Binder replacements against ribonuclease P protein

The target is the ribonuclease P protein component from Planctomycetota.

Target sequence: MPSSRFTFGAEDRLKGRTAFSEVHAGRTRRESGPLLLYALPNGLDRLRLGLSVGRRCGNAVRRNRLKRLLRETFRLNRGSWPVGYDLLVVVRPHEELSLAAYATHLESAIQRLDETWRKRSRKPTTPPTDDPSPPAA

Starting binder: QSFFEKYPLPGSPGERARILRRAQRLIKRELKKTGRKLNEEKYEELLALVYTNIAWGDDNDEDIKELIEDLYKEQQ

A model of the two together, with the target as the first chain:
Amino acid sequence: MPSSRFTFGAEDRLKGRTAFSEVHAGRTRRESGPLLLYALPNGLDRLRLGLSVGRRCGNAVRRNRLKRLLRETFRLNRGSWPVGYDLLVVVRPHEELSLAAYATHLESAIQRLDETWRKRSRKPTTPPTDDPSPPAA
Amino acid sequence: QSFFEKYPLPGSPGERARILRRAQRLIKRELKKTGRKLNEEKYEELLALVYTNIAWGDDNDEDIKELIEDLYKEQQ
Repeated sequence: MPSSRFTFGAEDRLKGRTAFSEVHAGRTRRESGPLLLYALPNGLDRLRLGLSVGRRCGNAVRRNRLKRLLRETFRLNRGSWPVGYDLLVVVRPHEELSLAAYATHLESAIQRLDETWRKRSRKPTTPPTDDPSPPAA
Repeated sequence: QSFFEKYPLPGSPGERARILRRAQRLIKRELKKTGRKLNEEKYEELLALVYTNIAWGDDNDEDIKELIEDLYKEQQ
């Protein structure tokens, strides 16, 4: 199978307003530099990326250039990142960075988000206290 | 030399051709609506941006109009 075409956006993209809202509603977020990342487990063996680049980041050309740079950063670096998340990246106004700087920011936030979700998925090995809190915590 | 060598974008040869044709059709339509003329450099930049958006499934026809206006301003 022609797997080298795995950078084709359809399967790597977080699609639609509903999917963005679901990831955002999960409230699990981390900031690194100009990037604010949300992550929601997706049950897949890959990452999916959604970008939110607001009008404060610049005109249409500048916003689309930022999207392209972040998509390229994602494509080039995702092989070394934890998988299984739908990611929403919200970009704040900033002066353009190098691809390497964007990769550092994305990696830092993704790794911290992964740590958070892995901690949430662990079951206690000791009997829980008799506390009926919402997450059975 | 070729567009895909200059812009290493995803897709098999057939997928690339389909996405490229769609990008070109959308751009032609929006250039006609706006009446703007872009030089070769700005047209190629527009094509790369629109192609990338289609390939990522982030296609939005109204963004193309804004891209044309902004690229035209840069050309001036």

All structures and binding effects here are predicted by computer, not measured in a laboratory.

1. Any binding penalty from G11L? Yes, a penalty is predicted, so the starting design remains the parent, the best design so far. The binder's loop residue Gly11 has no steady target contact, yet with leucine the binder cannot be placed confidently. The contacts do not explain this; perhaps the loop needs glycine's flexibility.

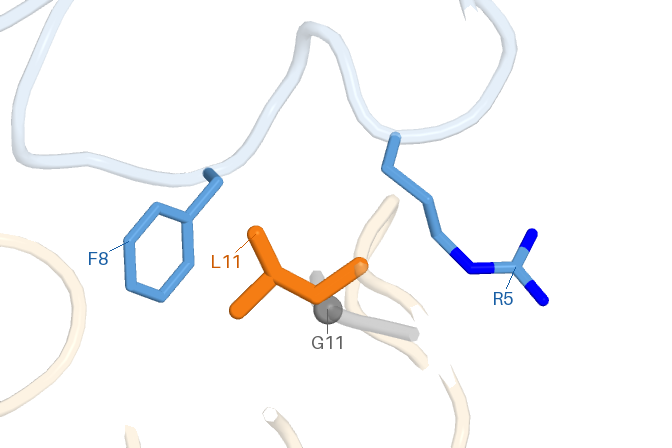
G11L laid onto the parent's pose near target Arg5 and Phe8, with the old side chain gray, the new one orange and target residues blue. Dashes in these pictures mark polar contacts in a single prediction; a bond that most other predictions lack is treated as absent in the text.

2. Suppose someone swaps in N53E+A55W. Is that an upgrade for binding? No, a large predicted downgrade. In the parent's helix 2, Asn53 hydrogen-bonds to target Asn64 and Arg71, while Ala55 grazes target Phe8. The variant has no reliable pose. Disrupted hydrogen bonds or tryptophan's bulk could be responsible.

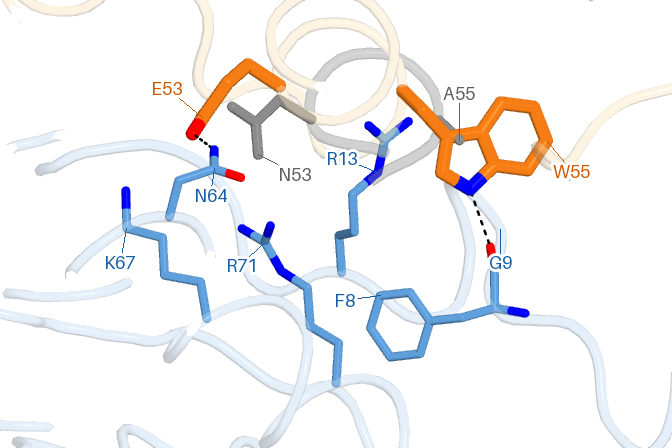
N53E+A55W with target Phe8, Asn64 and Arg71.

3. Is the P13R+E45D+L67K+D70S variant worse at binding than the parent? Yes, far worse in the prediction, with no dependable pose. Binder Pro13 and Glu45 make little or no contact, but in helix 3, Leu67 rests against target Ala60, Val61 and Asn64. Binder Asp70 touches target Asn59 and Val61 and hydrogen-bonds to the Ala60 backbone. Disturbing this snug patch is a likely cause.

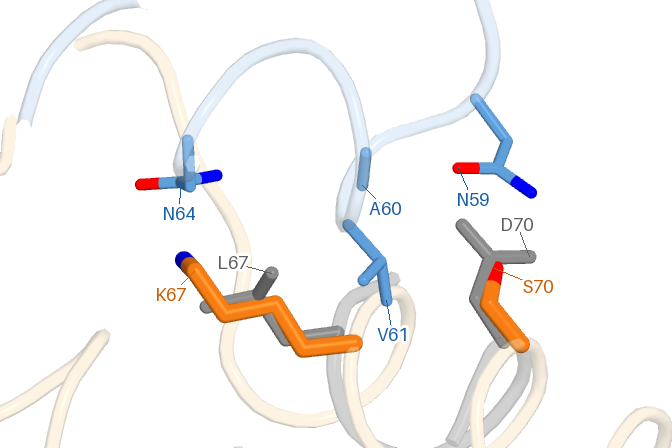
L67K+D70S with target Asn59, Ala60, Val61 and Asn64.

4. Any binding penalty from P10W? None is predicted, and no bonus either, so the parent stays. The binder's loop residue Pro10 only brushes target Phe8, whereas tryptophan lies against Phe8 and Arg75. Extra contact need not make a better design.

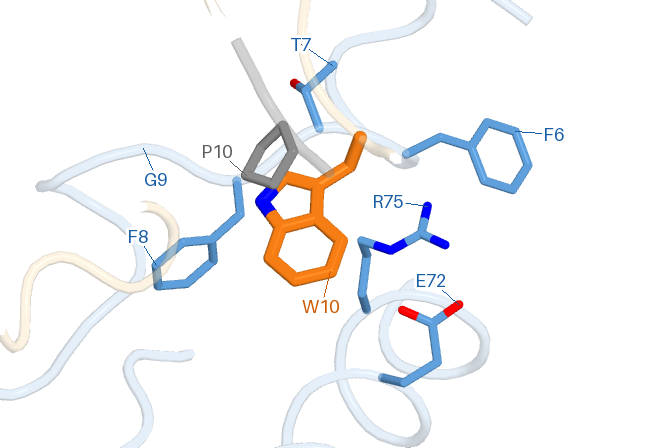
P10W with target Thr7, Phe8 and Arg75.

5. Suppose we try L9Q+L20F+T52D+N53D. Would binding improve? No, the prediction is a downgrade. Binder positions 9 and 20 have no steady contact before or after. In helix 2, Asp52 turns threonine's glancing contacts into packing against target Arg68 and a salt bridge with Arg71. Binder Asp53 also pairs with that arginine but loses asparagine's hydrogen bond to target Asn64, which may outweigh the gains.

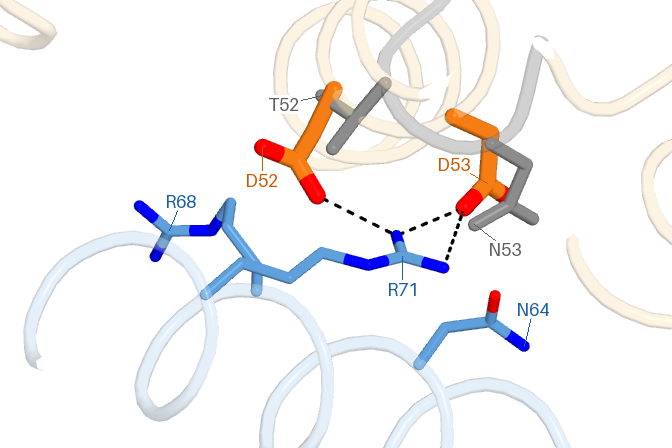
T52D+N53D with target Asn64, Arg68 and Arg71.

6. Does the L49M variant bind worse than the parent? No, it is predicted to be about equivalent, and the parent stays. In helix 2, binder Leu49 sits against target Asn64. Methionine keeps that contact and reaches target Val61, but binder Leu67 loses its own contact with Asn64, so gain and loss may cancel.

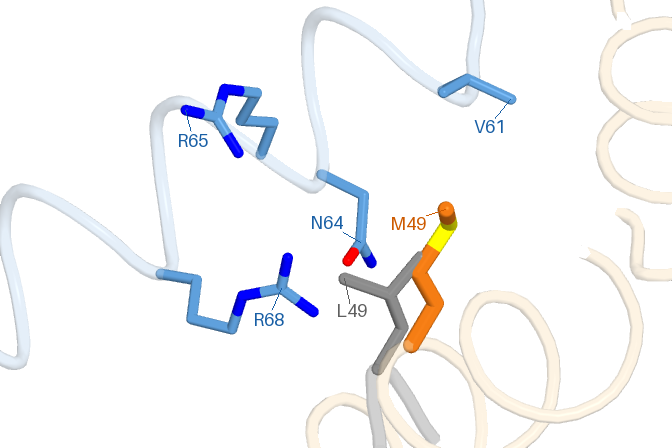
L49M with target Val61 and Asn64.

7. Is there a binding cost to N53H+D70S? Yes, a heavy predicted cost, and no trustworthy pose. Histidine may not reproduce binder Asn53's hydrogen bonds to target Asn64 and Arg71, and serine may be too short to replace binder Asp70 at the target's Ala60 backbone. The two effects cannot be separated here.

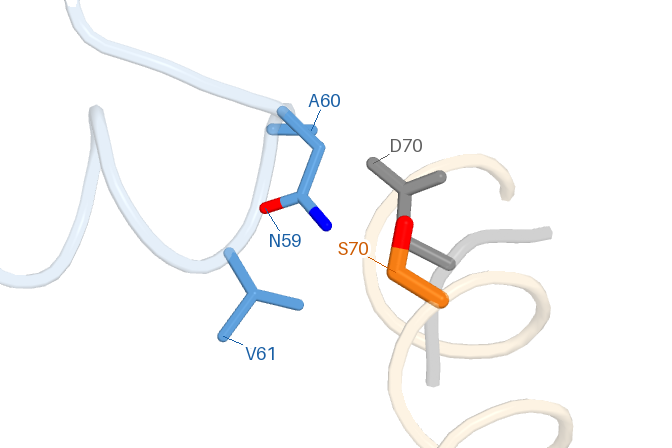
D70S with target Asn59, Ala60 and Val61.

8. Imagine swapping in L49D+D70E. An upgrade? No, a steep downgrade in predicted binding, with the pose uncertain. Aspartate puts a charge where binder Leu49 offers nonpolar packing to target Asn64. Glutamate keeps binder Asp70's charge, but its extra length may spoil the hydrogen bond to target Ala60.

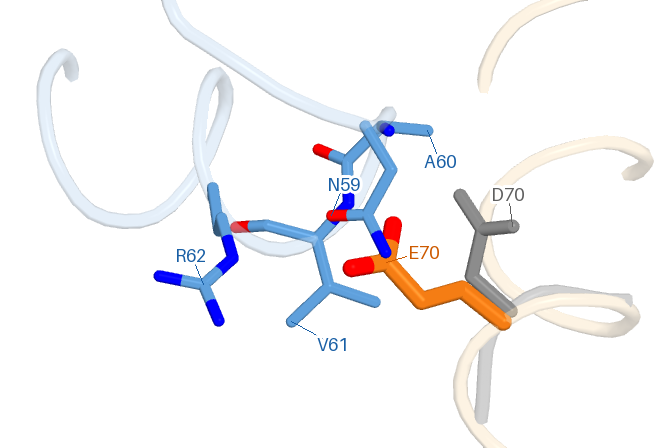
D70E laid onto the parent's pose near target Asn59, Ala60 and Val61.

9. Is D70M worse for binding than the parent? Yes, it is computed to be far worse, and no convincing pose emerges. This single replacement isolates binder Asp70. Methionine has no oxygen in its side chain to accept a hydrogen bond from the target's Ala60 backbone, which suggests that this polar contact anchors helix 3.

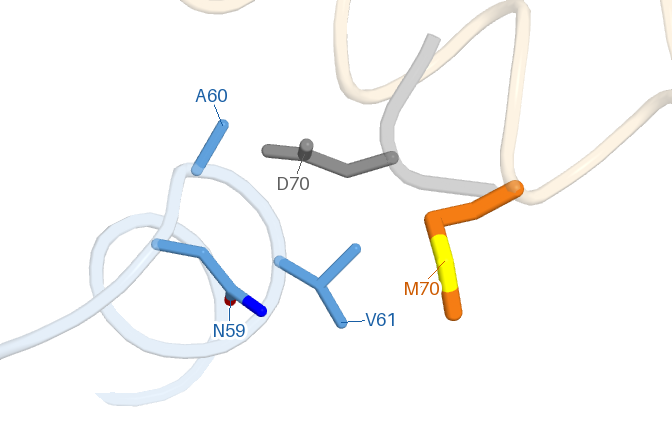
D70M with target Asn59, Ala60 and Val61.

10. Any binding penalty from A55Y+E66Y? Yes, a large one is predicted, and the binder finds no clear placement. In the parent's helix 3, Glu66 forms salt bridges with target Arg55 and Arg63 and touches Ala60. Neutral tyrosine cannot form those bridges, and a ring replacing binder Ala55 might also crowd target Phe8.

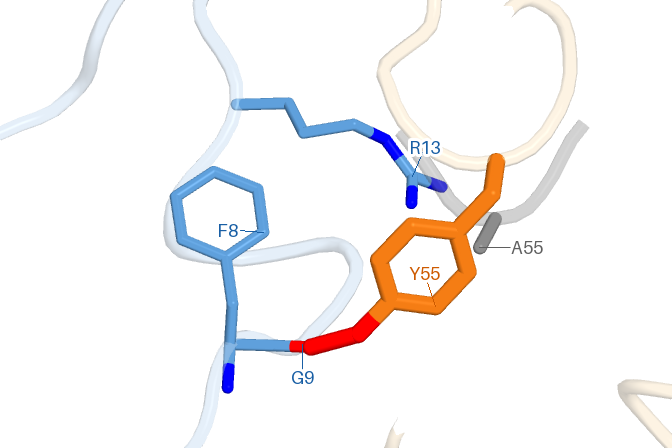
A55Y with target Phe8, Gly9 and Arg13.

11. Suppose someone swaps in A17E+D63E. Is that an upgrade for binding? Yes, a predicted upgrade, and this variant becomes the parent. Binder position 17, in helix 1, makes no steady contact either way. Nor does Asp63 in helix 3, but Glu63 packs against and hydrogen-bonds to target Asn64 and forms a salt bridge with Lys67. Longer reach probably explains the gain, though neither replacement is tested alone.

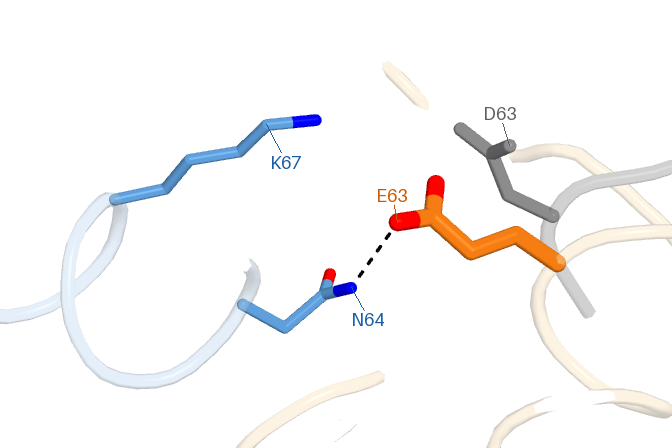
D63E with target Asn64 and Lys67.

12. Is the E45P+E66K+L67A+E74V variant a poorer binder than this parent? Yes, far poorer by prediction, with no reliable pose. The parent's Glu45 and Glu66 pair with target Arg65 and Arg63 respectively, its Leu67 covers target Ala60, Val61 and Asn64, and its Glu74 skims Val61. Proline can distort helix 2, lysine reverses a charge and alanine removes packing, so several causes are plausible.

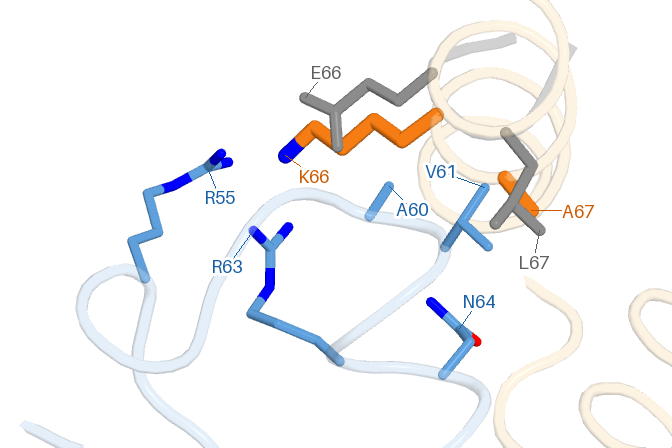
L67A+E66K laid onto the parent's pose near target Arg55, Val61, Arg63 and Asn64.

13. Does P8G+D70E carry a binding penalty? Yes, a severe predicted one, and the pose is again in doubt. The binder's loop residue Pro8 only grazes target Arg68 and Glu72, whereas its Asp70 bonds to the target's Ala60 backbone. Glycine may loosen the loop, but a second setback involving Glu70 suggests that charge alone is insufficient there.

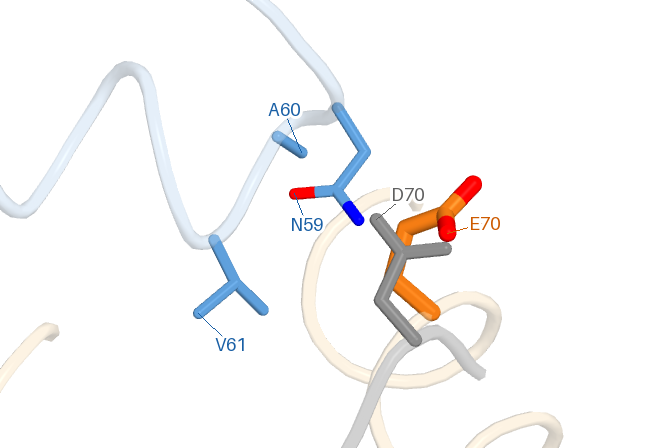
D70E with target Asn59, Ala60 and Val61.

14. What if we swap in L9Q+R22K+T52D+E74M: an upgrade? Yes, predicted binding improves, and all four replacements pass into the parent. Binder Gln9 and Lys22 make no steady contact. Binder Asp52 keeps threonine's packing against target Arg68 and adds a salt bridge with Arg71. In helix 3, Met74 settles against target Val61, which glutamate only skims, while binder Asp70 loses contact with that valine. The new bridge and nonpolar packing may both help. Since variant 5 also contains L9Q+T52D, its setback more likely comes from N53D or L20F.

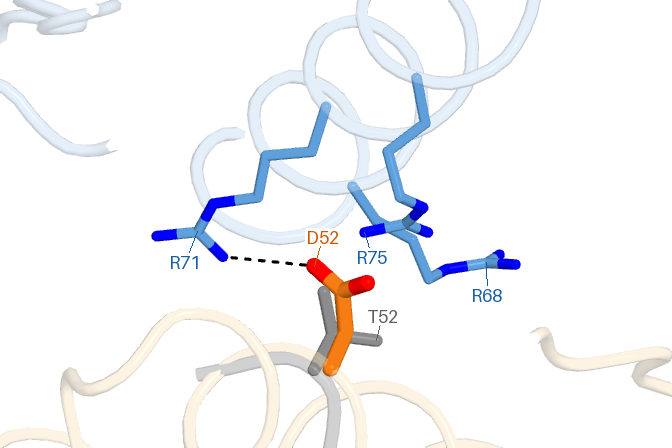
T52D with target Arg68, Arg71 and Arg75.

15. Is the P10E+W56V variant worse at binding than the parent? Yes, it is modelled as far worse, without a credible pose. Binder Trp56, in helix 2, nestles against the target's Phe8, Arg13, Leu49, Leu51 and Arg71, and valine is probably too small to span that surface. Replacing binder Pro10, which now lies against target Thr7 and Arg75, may add to the loss.

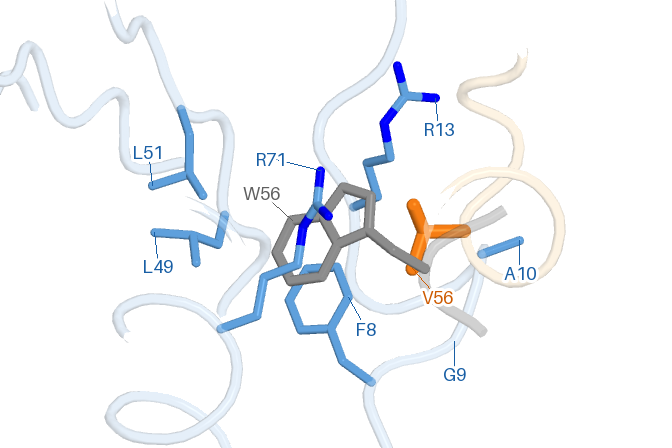
W56V with target Phe8, Arg13, Leu49, Leu51 and Arg71.

16. Any binding penalty from L49R+E63Y? Yes, a large predicted penalty, with the binder's position unresolved. Binder Leu49 contacts target Asn64 and Arg65, so arginine there would bring like charges together. Tyrosine also removes binder Glu63's negative charge and may break its hydrogen bond to target Asn64.

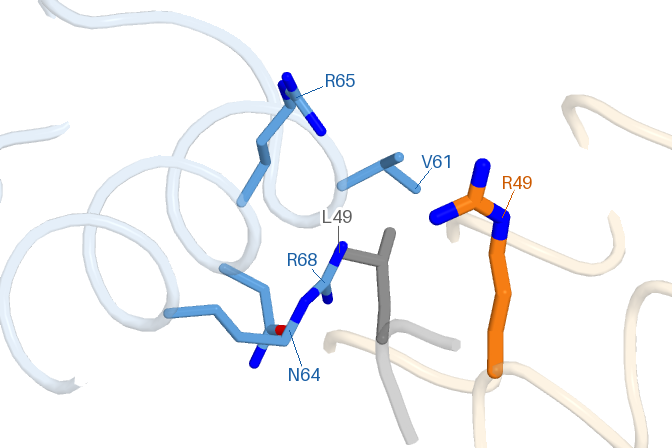
L49R with target Asn64, Arg65 and Arg68.

17. Suppose the replacements are L49W+L67M. Would that be an upgrade? No, a major downgrade in computed binding. Binder Trp49 keeps target Asn64 and trades Arg65 for Val61 and Arg68, while binder Met67 keeps target Ala60 and Asn64 but loses Val61. Elsewhere, binder Asp58 gains a salt bridge with target Lys67, but binder Gly57 loses its backbone hydrogen bond to target Arg13, and binder Glu63 its packing against Asn64. The bulky ring may shift the whole interface.

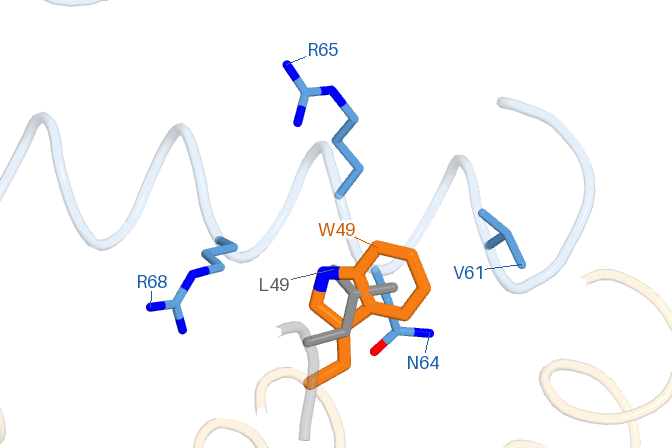
L49W with target Val61, Asn64, Arg65 and Arg68.

18. Is the A48V variant worse at binding than the parent? No, it is predicted to be better, and it becomes the parent. In helix 2, binder Ala48 hardly reaches target Arg68, whereas valine packs against it. The added methyl groups plausibly suit the nonpolar stretch of the arginine side chain.

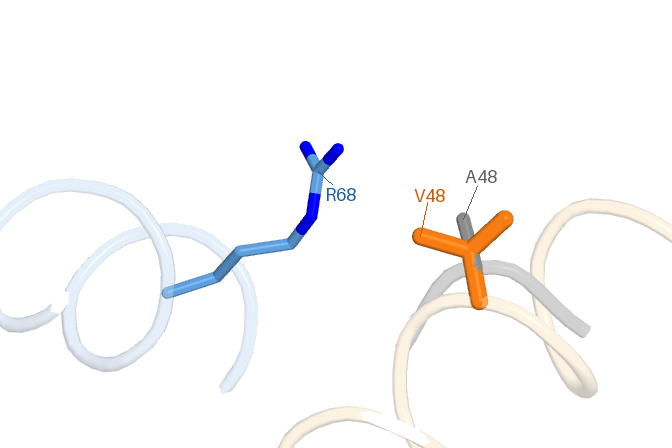
A48V with target Arg68.

19. Any binding cost from E45T+V48Q+L49Y+W56M? Yes, a large one is predicted. Binder Thr45 loses the salt bridge with target Arg65, Gln48 trades packing for a hydrogen bond to target Arg68, and Tyr49 keeps leucine's partners. Binder Met56 retains target Phe8 and Arg71 but loses target Leu49, Phe74 and the backbone hydrogen bond to Arg13. Elsewhere, binder Asp52 and Glu63 gain salt bridges with target Arg68 and Arg63 respectively, while binder Pro10 and Asp52 lose packing and Asp58 loses its bridge to target Arg71. Removing tryptophan is a likely cause, though not an isolated one.

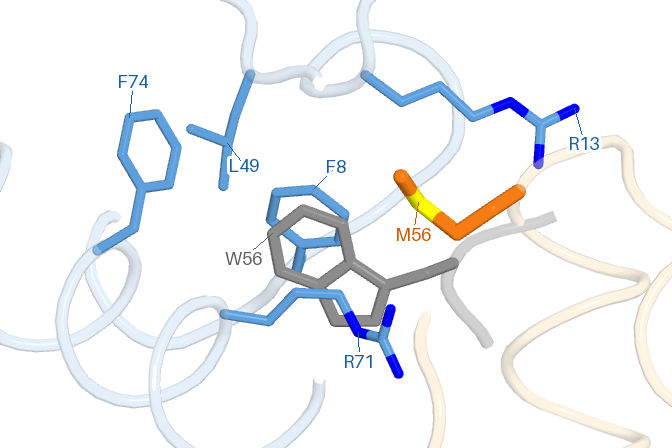
W56M with target Phe8, Arg13, Leu49, Arg71 and Phe74.

The best design overall is variant 18, which carries L9Q+A17E+R22K+A48V+T52D+D63E+E74M. It is predicted to bind far better than the starting design, and its interface is modelled with confidence.

Final binder: QSFFEKYPQPGSPGERERILRKAQRLIKRELKKTGRKLNEEKYEELLVLVYDNIAWGDDNDEEIKELIEDLYKMQQ

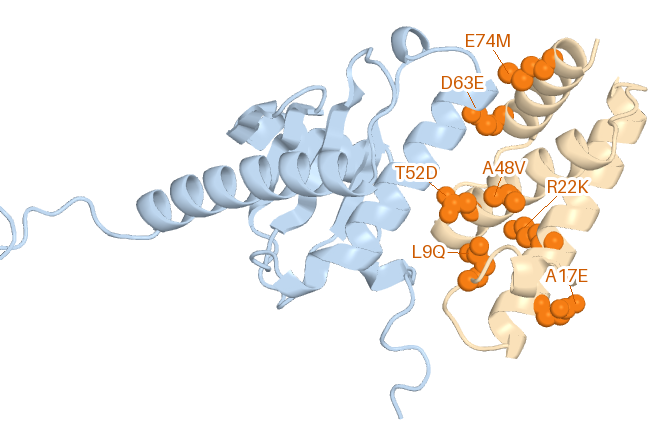
The final complex, with the target pale blue, the binder pale orange and side chains that differ from the start as orange spheres.

So what does this target want from a binder? The predictions favor acidic side chains along helices 2 and 3 and the loop between them, facing the target's positive charges: binder Glu45 at target Arg65, Asp52 at Arg71, Asp58 at Lys67 and Arg71, and Glu66 at Arg55 and Arg63. They also favor polar groups of suitable reach, with binder Asn53 and Glu63 at target Asn64, and the short Asp70 at the target's Ala60 backbone.

For packing, they favor the large ring of binder Trp56 against target Phe8, Leu49, Arg71 and Phe74. Moderate nonpolar side chains suit the rest: binder Val48 at target Arg68, leucine or methionine at binder position 49, and binder Leu67, Leu71 and Met74 around target Val61.

The predictions argue against replacing binder Asp70. Less certainly, because these replacements come in groups, they also argue against altering Asn53, shrinking Trp56, removing the charge of Glu66, giving up Leu67, or putting a charge or bulky ring at binder position 49.